Interviewer: The target is a nitroreductase domain-containing protein from the Nitrospinae/Tectomicrobia group.

Target sequence: MNKQTFNENLGNFGLADALIQRRSIRIFKKSPVPKESVDTAIHAALLAPSPHGTFPWRFCVINKKKSKTKLGKSMGEKFLEDMKTEGISMKIRENRYQKSLLIIQNSPLIILVSLDYSGLDSYKEKNKQDNENMMAEHSLGAALQNLMIALAAQGIGSVWRCAPLFCPEIARDALNLPKKWIPRAMILAGFPKKKPTEKKSIKPRVLTR

Starting minibinder sequence: SEEEYEEEVNKMLKRLKKLIDDKGADEDEVLSEAVAVYNAIEDYFEEDDEDYDILFEKFLDELVKFFDED

In silico complex, binder last:
Amino acid sequence: MNKQTFNENLGNFGLADALIQRRSIRIFKKSPVPKESVDTAIHAALLAPSPHGTFPWRFCVINKKKSKTKLGKSMGEKFLEDMKTEGISMKIRENRYQKSLLIIQNSPLIILVSLDYSGLDSYKEKNKQDNENMMAEHSLGAALQNLMIALAAQGIGSVWRCAPLFCPEIARDALNLPKKWIPRAMILAGFPKKKPTEKKSIKPRVLTR
Amino acid sequence: SEEEYEEEVNKMLKRLKKLIDDKGADEDEVLSEAVAVYNAIEDYFEEDDEDYDILFEKFLDELVKFFDED
């Protein structure tokens, strides 16, 4: 996406307004998110800092109901098994499963975001390799926040769901993703069904030196 | 018939609305009814049906009350 198109798509929406309006929104109108809006948000994500300029982020855009259901059920069934093994009651684990599945099935758009670690610097020393992988994870957070801010600037709500972190192979296989794509996050997005309420202030924890 | 299905789903939506509006309602009871409404809409109607869109929007109006924001 070229610079002029990117600017036009975001318009004159103020940075402060985009930051304030980025809220975790889980219930959306049925209206589809326009492809141009998705492309604009992904372009914003690509502007985030990356380890050594490697750009390890991989995006899977999911619009089809069948794909959303397959992803939600595959991950949810794994979590039911895990919770059962952990001794969580059937009532609680079924509640969590159904809540998650409803949110996923009712989202007009899902963006499953993966990391491809193969392009990162390779180190024989484990500590250096762990730090390199952590830098990729930090960069994922930066990219996803840019993505969600750019969605908010276009009036599109979203929520970041961490479920793929706990079952990356299941999420990858549910969508037939490349083997090197390791799912890390799921962004649910759509036009908000209801305007979010005002967020409570939080007290900053700051020391000056 | 489609009219009978629409009437059935609207009755289920009224039950869901009542459960959600009741501040003391059991969360499992609300969720069970919400799942039942979702499944009925999906089983009874095709996605290109006007009744599907109408009933689904009513469902989403109730569902948004149940889920917390950030």
């Amino acid at each position: 996406m070229n610079k002029q198109t990117f600017n036009e798509n975001l318009g004159n929406f103020g940075l402060a307004d985009a930051l304030i309006q980025r809220r975790s929104i889980r219930i959306f109108k049925k209206s589809p998110v326009p492809k141009e809006s998705v492309d604009t948000a992904i372009h914003a994500a690509l502007l985030a800092p990356s380890p050594h300029g490697t750009f390890p982020w991989r995006f899977c855009v999911i619009n089809k109901k069948k794909s959303k259901t397959k992803l939600g059920k595959s991950m949810g069934e794994k979590f039911l098994e895990d919770m059962k093994t952990e001794g969580i009651s059937m009532k609680i684990r079924e509640n969590r499963y159904q809540k998650s599945l409803l949110i996923i099935q009712n989202s007009p758009l899902i963006i499953l975001v993966s990391l491809d670690y193969s392009g990162l610097d390779s180190y024989k020393e484990k500590n250096k390799q762990d730090n390199e992988n952590m830098m990729a994870e930090h960069s994922l957070g930066a990219a996803l926040q840019n993505l969600m801010i750019a969605l908010a600037a276009q009036g599109i709500g979203s929520v970041w769901r961490c479920a793929p972190l706990f079952c990356p192979e299941i999420a990858r296989d549910a969508l037939n993703l490349p083997k090197k794509w390791i799912p890390r996050a799921m962004i649910l997005a759509g036009f908000p069904k209801k305007k979010p309420t005002e967020k409570k202030s939080i007290k900053p924890r700051v020391l000056t030196r | 018939s489609e009219e009978e299905y629409e009437e059935e789903v609207n009755k289920m939506l009224k039950r869901l609305k009542k459960l959600i509006d009741d501040k003391g309602a059991d969360e499992d009871e609300v969720l069970s009814e919400a799942v039942a409404v979702y499944n009925a809409i999906e089983d009874y109607f095709e996605e290109d049906d006007e009744d599907y869109d109408i009933l689904f929007e009513k469902f989403l109006d109730e569902l948004v009350k149940f889920f917390d924001e950030d």

Designer: All structures and outcomes here are computed predictions, with no binding measurements behind them.

Interviewer: In the binder's tail, E69 rests against the target's P196 and hydrogen-bonds to its T197 backbone. Is E69K a gain or a loss for binding, in your view?

Designer: Seemingly neither; the prediction is a wash. Lysine finds no lasting partner, while the binder's D68 makes new contacts with the target's R26 and I27, perhaps compensating. The starting design remains the current lead.

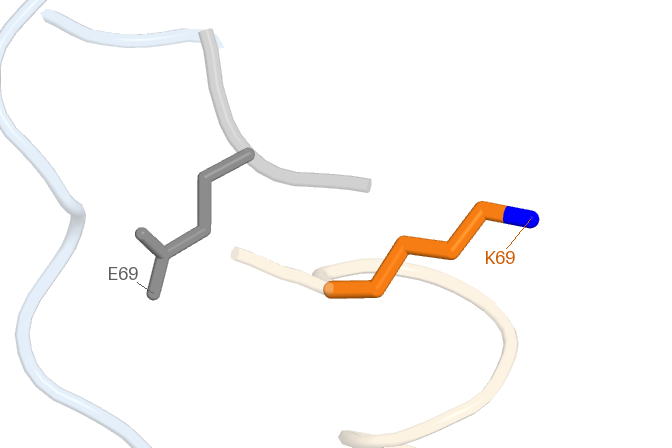
E69K is shown with the old binder overlaid on the new pose, the old side chain gray and the new orange, with no target residue (blue in the close-ups) near enough to draw. Each close-up shows one of several predicted models, with close polar atoms joined by dashes; the text follows the consensus of the predictions, so the two can differ.

Interviewer: The binder's Y52, in helix 3, leans on the target's K30, and its D68 backbone hydrogen-bonds to the target's R26. Is binding worse or better with Y52E and D68E?

Designer: Worse, as predicted, with no reliable placement of the binder. Losing the aromatic surface against K30 could matter, but the substitutions cannot be judged separately.

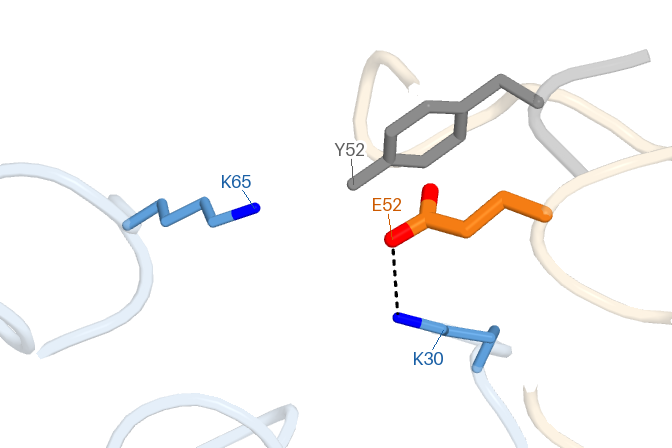
Y52E is shown with the target's K30 and K65.

Interviewer: V64, also in binder helix 3, nestles against the target's I27, K193 and K194. Gain, loss or no change from V64Q?

Designer: A predicted loss, and the docking becomes uncertain. Isoleucine and the hydrocarbon stems of lysines probably suit a compact, nonpolar valine better than a longer, polar glutamine.

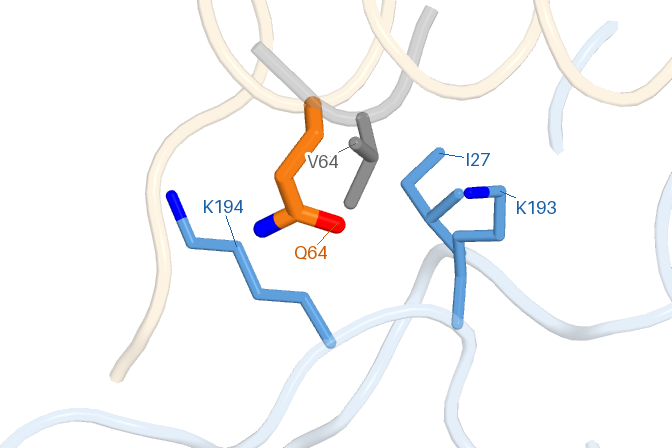
V64Q is shown with the target's I27, K193 and K194.

Interviewer: E42, in binder helix 2, forms a salt bridge with the target's K65. Does E42R leave binding unchanged?

Designer: Yes, predicted binding is about the same, so the current lead stays. Arginine gives up the bridge and only grazes the target's Q105. A new salt bridge between the binder's D53 and the target's K30 may offset that.

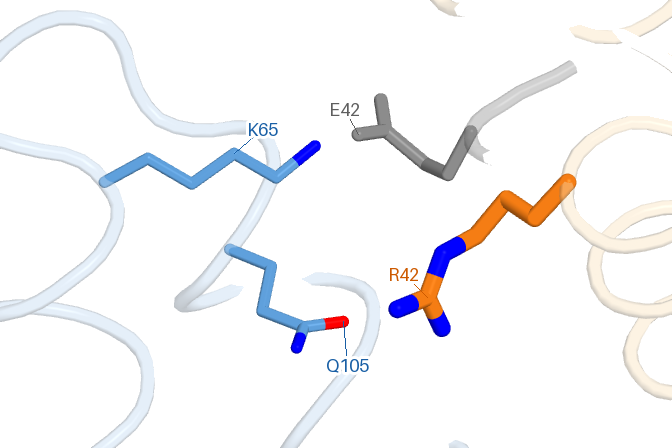
E42R is shown with the target's K65 and Q105.

Interviewer: E57, in binder helix 3, pairs with the charge of the target's K193. Would you call E57W a gain or a loss?

Designer: Seemingly a loss, with no trustworthy pose in the prediction. Tryptophan removes the negative charge and adds bulk, and either could be unwelcome here.

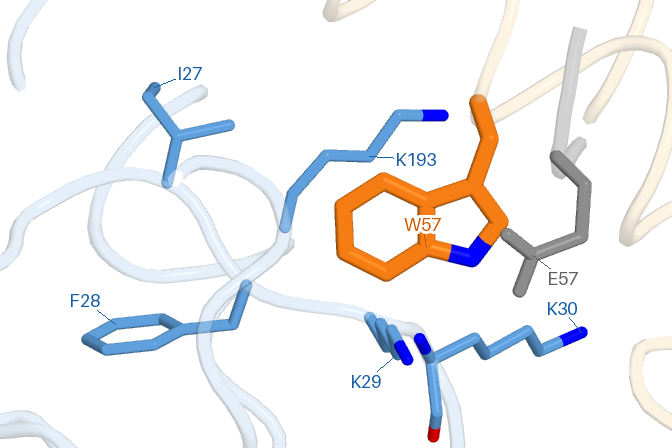
E57W is shown with the target's I27, F28, K29, K30 and K193.

Interviewer: The binder's D53, in helix 3, just brushes the target's K30, and its E69 contacts the target's P196 and T197. Is binding worse or better with D53N and E69Q?

Designer: Neither; it is predicted to be about unchanged, and neither substitution is kept. N53 still skims K30, and Q69 stays against P196 without the T197 hydrogen bond. Both charges appear dispensable in this design.

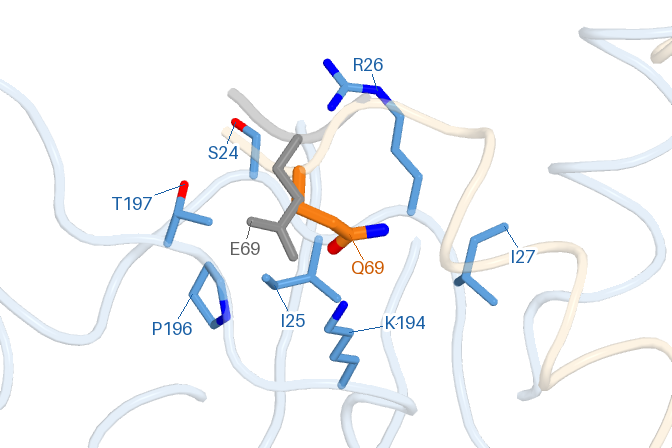
E69Q is shown with target residues including R26, P196 and T197.

Interviewer: Y38, in binder helix 2, lies against the target's L102, Q105 and N106. Gain, loss or no change from Y38M?

Designer: A computed loss, leaving the binder's position in doubt. Flexible methionine lacks a flat ring and a polar tip, which this partly polar patch may prefer.

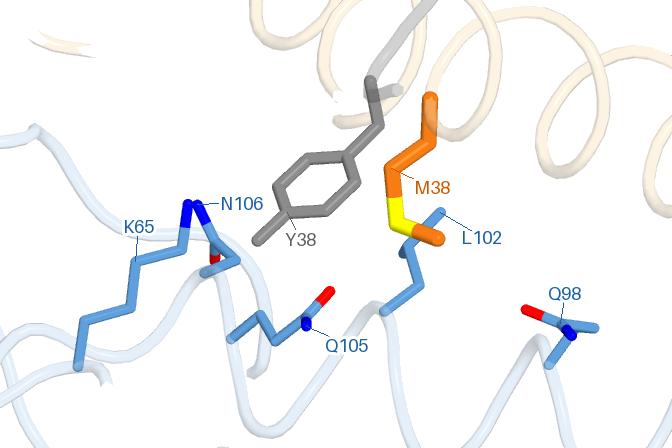
Y38M is shown with target residues including L102, Q105 and N106.

Interviewer: Take that same binder tyrosine and the glutamate paired with the target's K193. Do Y38H and E57D together leave binding unchanged?

Designer: No, predicted binding goes up, and this variant becomes the current lead. H38 sits against the target's L102, and D57 keeps the K193 salt bridge. Retaining a ring and an acid in smaller forms may improve the fit, though neither substitution can take the credit alone.

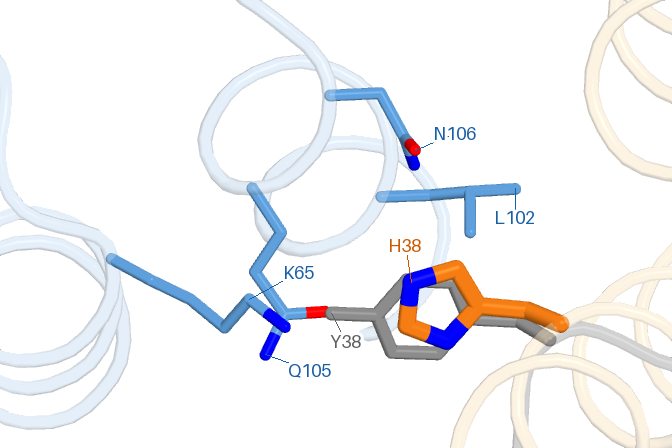
Y38H is shown with the target's K65, L102, Q105 and N106.

Interviewer: In the current lead, D28 in binder helix 2 rests against the target's K91. Is D28S a gain or a loss, as you see it?

Designer: Seemingly a large gain in predicted binding, making this the current lead. Serine still touches K91 and also hydrogen-bonds to the target's N95. The binder's V35 now reaches the target's L102, and its L60 the target's N106, so the smaller side chain may let both helices settle more snugly.

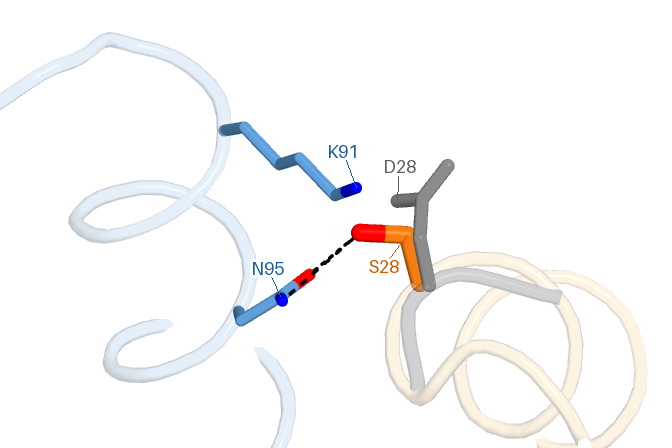
D28S is shown with the target's K91 and N95.

Interviewer: The binder's V64 still meets the target's I27, K193 and K194. On this background, is binding worse or better with V64Q?

Designer: Worse again, by the prediction. Glutamine keeps I27 and K194 but loses K193, and the binder's D68 drops its backbone bond to the target's R26. Losses on both backgrounds suggest that this spot favors something small and nonpolar.

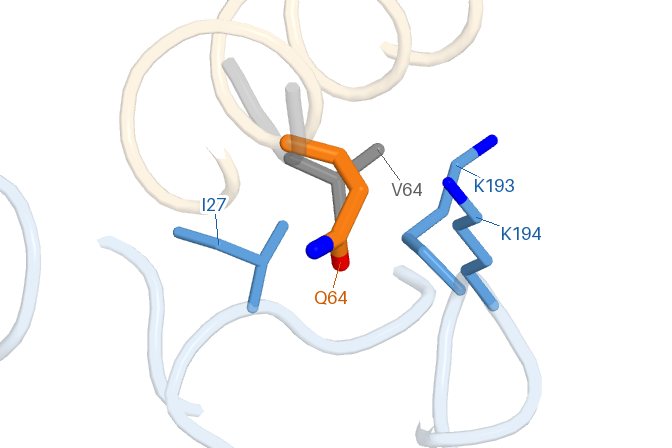
V64Q is shown with the target's I27, K193 and K194.

Interviewer: The binder's E69 now forms a salt bridge with the target's R23, touches P196 and hydrogen-bonds to T197. Gain, loss or no change from E69Q alone?

Designer: Essentially no predicted change, so the current lead stands. Glutamine holds no persistent contact, which suggests that E69 contributes less than its interactions imply. The tail may be mobile enough to adapt.

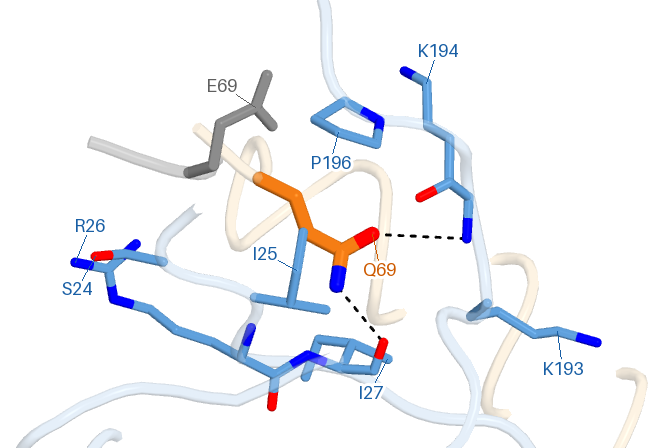
E69Q is shown with target residues including R26, K194 and P196.

Interviewer: L63, in binder helix 3, presses against the target's I27. Does L63V leave binding unchanged?

Designer: No, predicted binding drops sharply. Valine still touches I27, but the binder's E27 loses the target's N95 and K99, and its V35 loses the target's L102. A shorter, beta-branched residue, less suited to a helix, may disturb how the two helices sit.

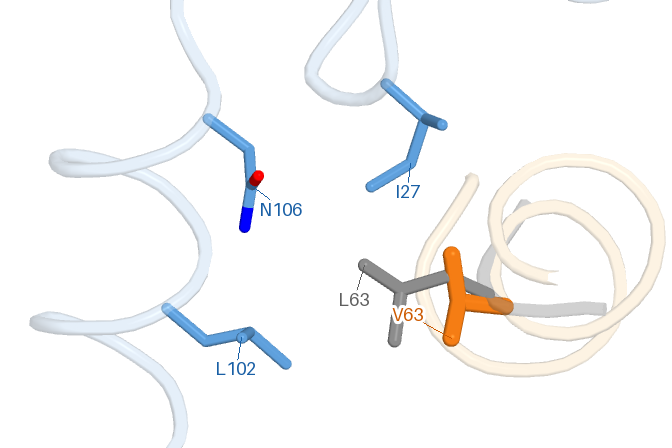
L63V is shown with the target's I27, L102 and N106.

Interviewer: F56, in binder helix 3, lies against the target's K30 and N106. Do you expect a gain or a loss from F56K?

Designer: Seemingly a gain in the modelled binding, and this becomes the current lead. Lysine stays against K30 and hydrogen-bonds to N106, while the binder's H38 gains hydrogen bonds to the target's Q105 and N106. Those amides probably welcome polar partners enough to outweigh the added positive charge near K30.

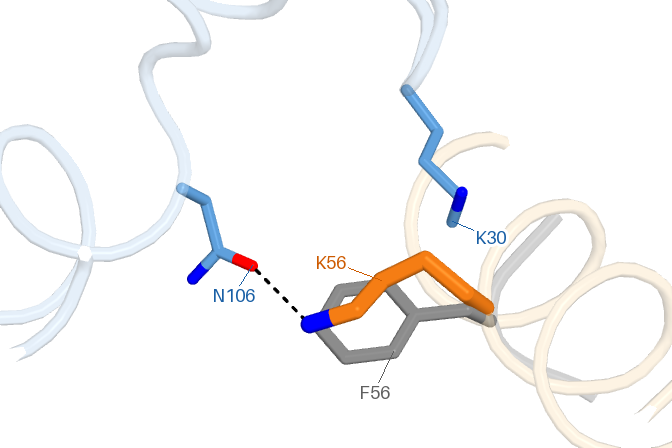
F56K is shown with the target's K30 and N106.

Interviewer: E27, in binder helix 2, hydrogen-bonds to the target's N95 and forms a salt bridge with its K99. Is binding worse or better with E27D?

Designer: Far worse in the prediction, with no dependable binding arrangement. The charge is the same, so the likely issue is reach: aspartate is one carbon shorter and may be unable to serve both partners.

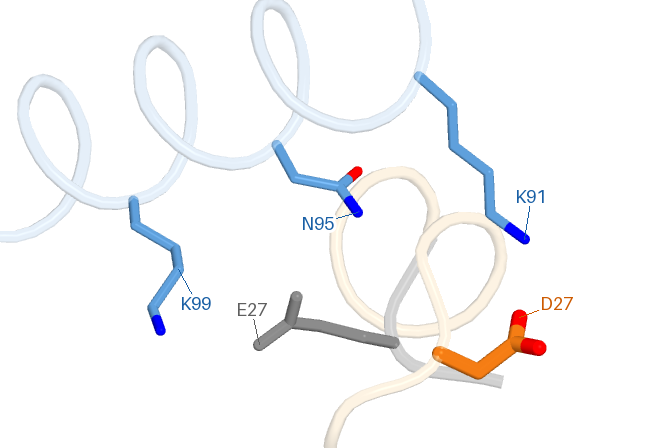
E27D is shown with the target's K91, N95 and K99, the variant overlaid on the earlier design's pose.

Interviewer: In binder helix 2, A34 lightly touches the target's L102, and E42 bridges to its K65. Gain, loss or no change from A34N with E42D?

Designer: A large predicted loss, and the complex no longer comes together convincingly. Asparagine might crowd L102, or aspartate fall short of K65. The earlier tolerance of E42R casts some suspicion on A34N, but neither is tested alone.

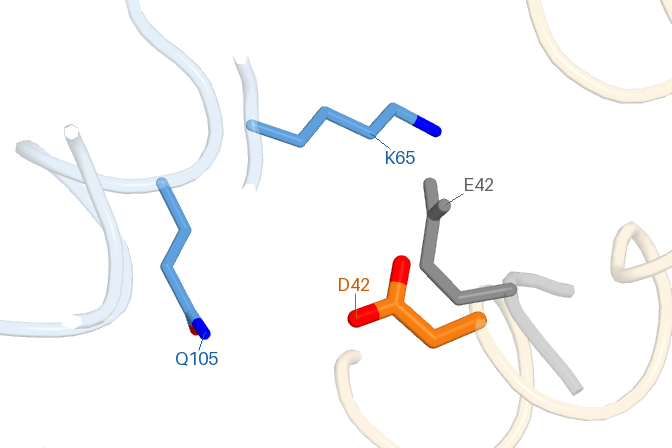
E42D is shown with the target's K65 and Q105, the variant overlaid on the earlier design's pose.

Interviewer: Which design comes out best overall?

Designer: The one carrying D28S, Y38H, F56K and E57D. It is predicted to bind far better than the start, with a confidently modelled interface.

Final sequence: SEEEYEEEVNKMLKRLKKLIDDKGADESEVLSEAVAVHNAIEDYFEEDDEDYDILKDKFLDELVKFFDED

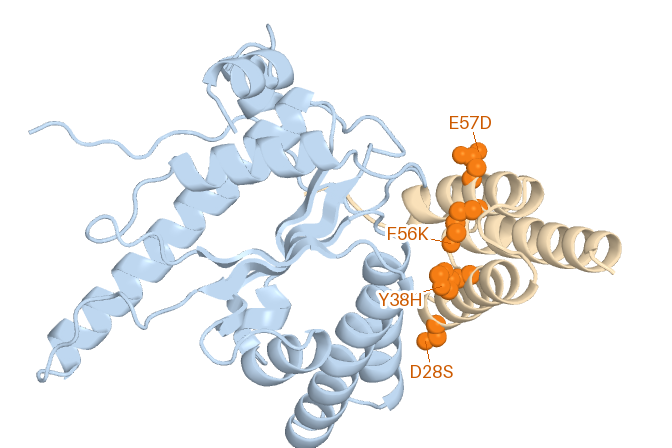
The whole final complex is shown with the target pale blue, the binder pale orange and the side chains that differ from the start as orange spheres.

Interviewer: What does this target want from a binder?

Designer: The predictions favor a nonpolar center edged with acids and hydrogen-bonding groups. The binder's L63, V64 and F67 cover the target's I27, while its L31 and V35 lie along the target helix running from N95 to L102.

Around that center, they favor a full-length glutamate at binder position 27 for the target's N95 and K99, a small serine at 28 for N95, and an acid at 57 for K193. Lysine at 56 suits the target's N106, and histidine at 38, introduced together with D57, bonds to Q105 and N106. Binder position 69 is forgiving, and 42 accepts arginine in the starting design.

The predictions argue against shortening the binder's E27 or L63, and against glutamine at 64, methionine at 38 or tryptophan at 57. They also disfavor the pairs Y52E with D68E and A34N with E42D. Even on this lysine-rich surface, length and shape appear to matter as much as charge.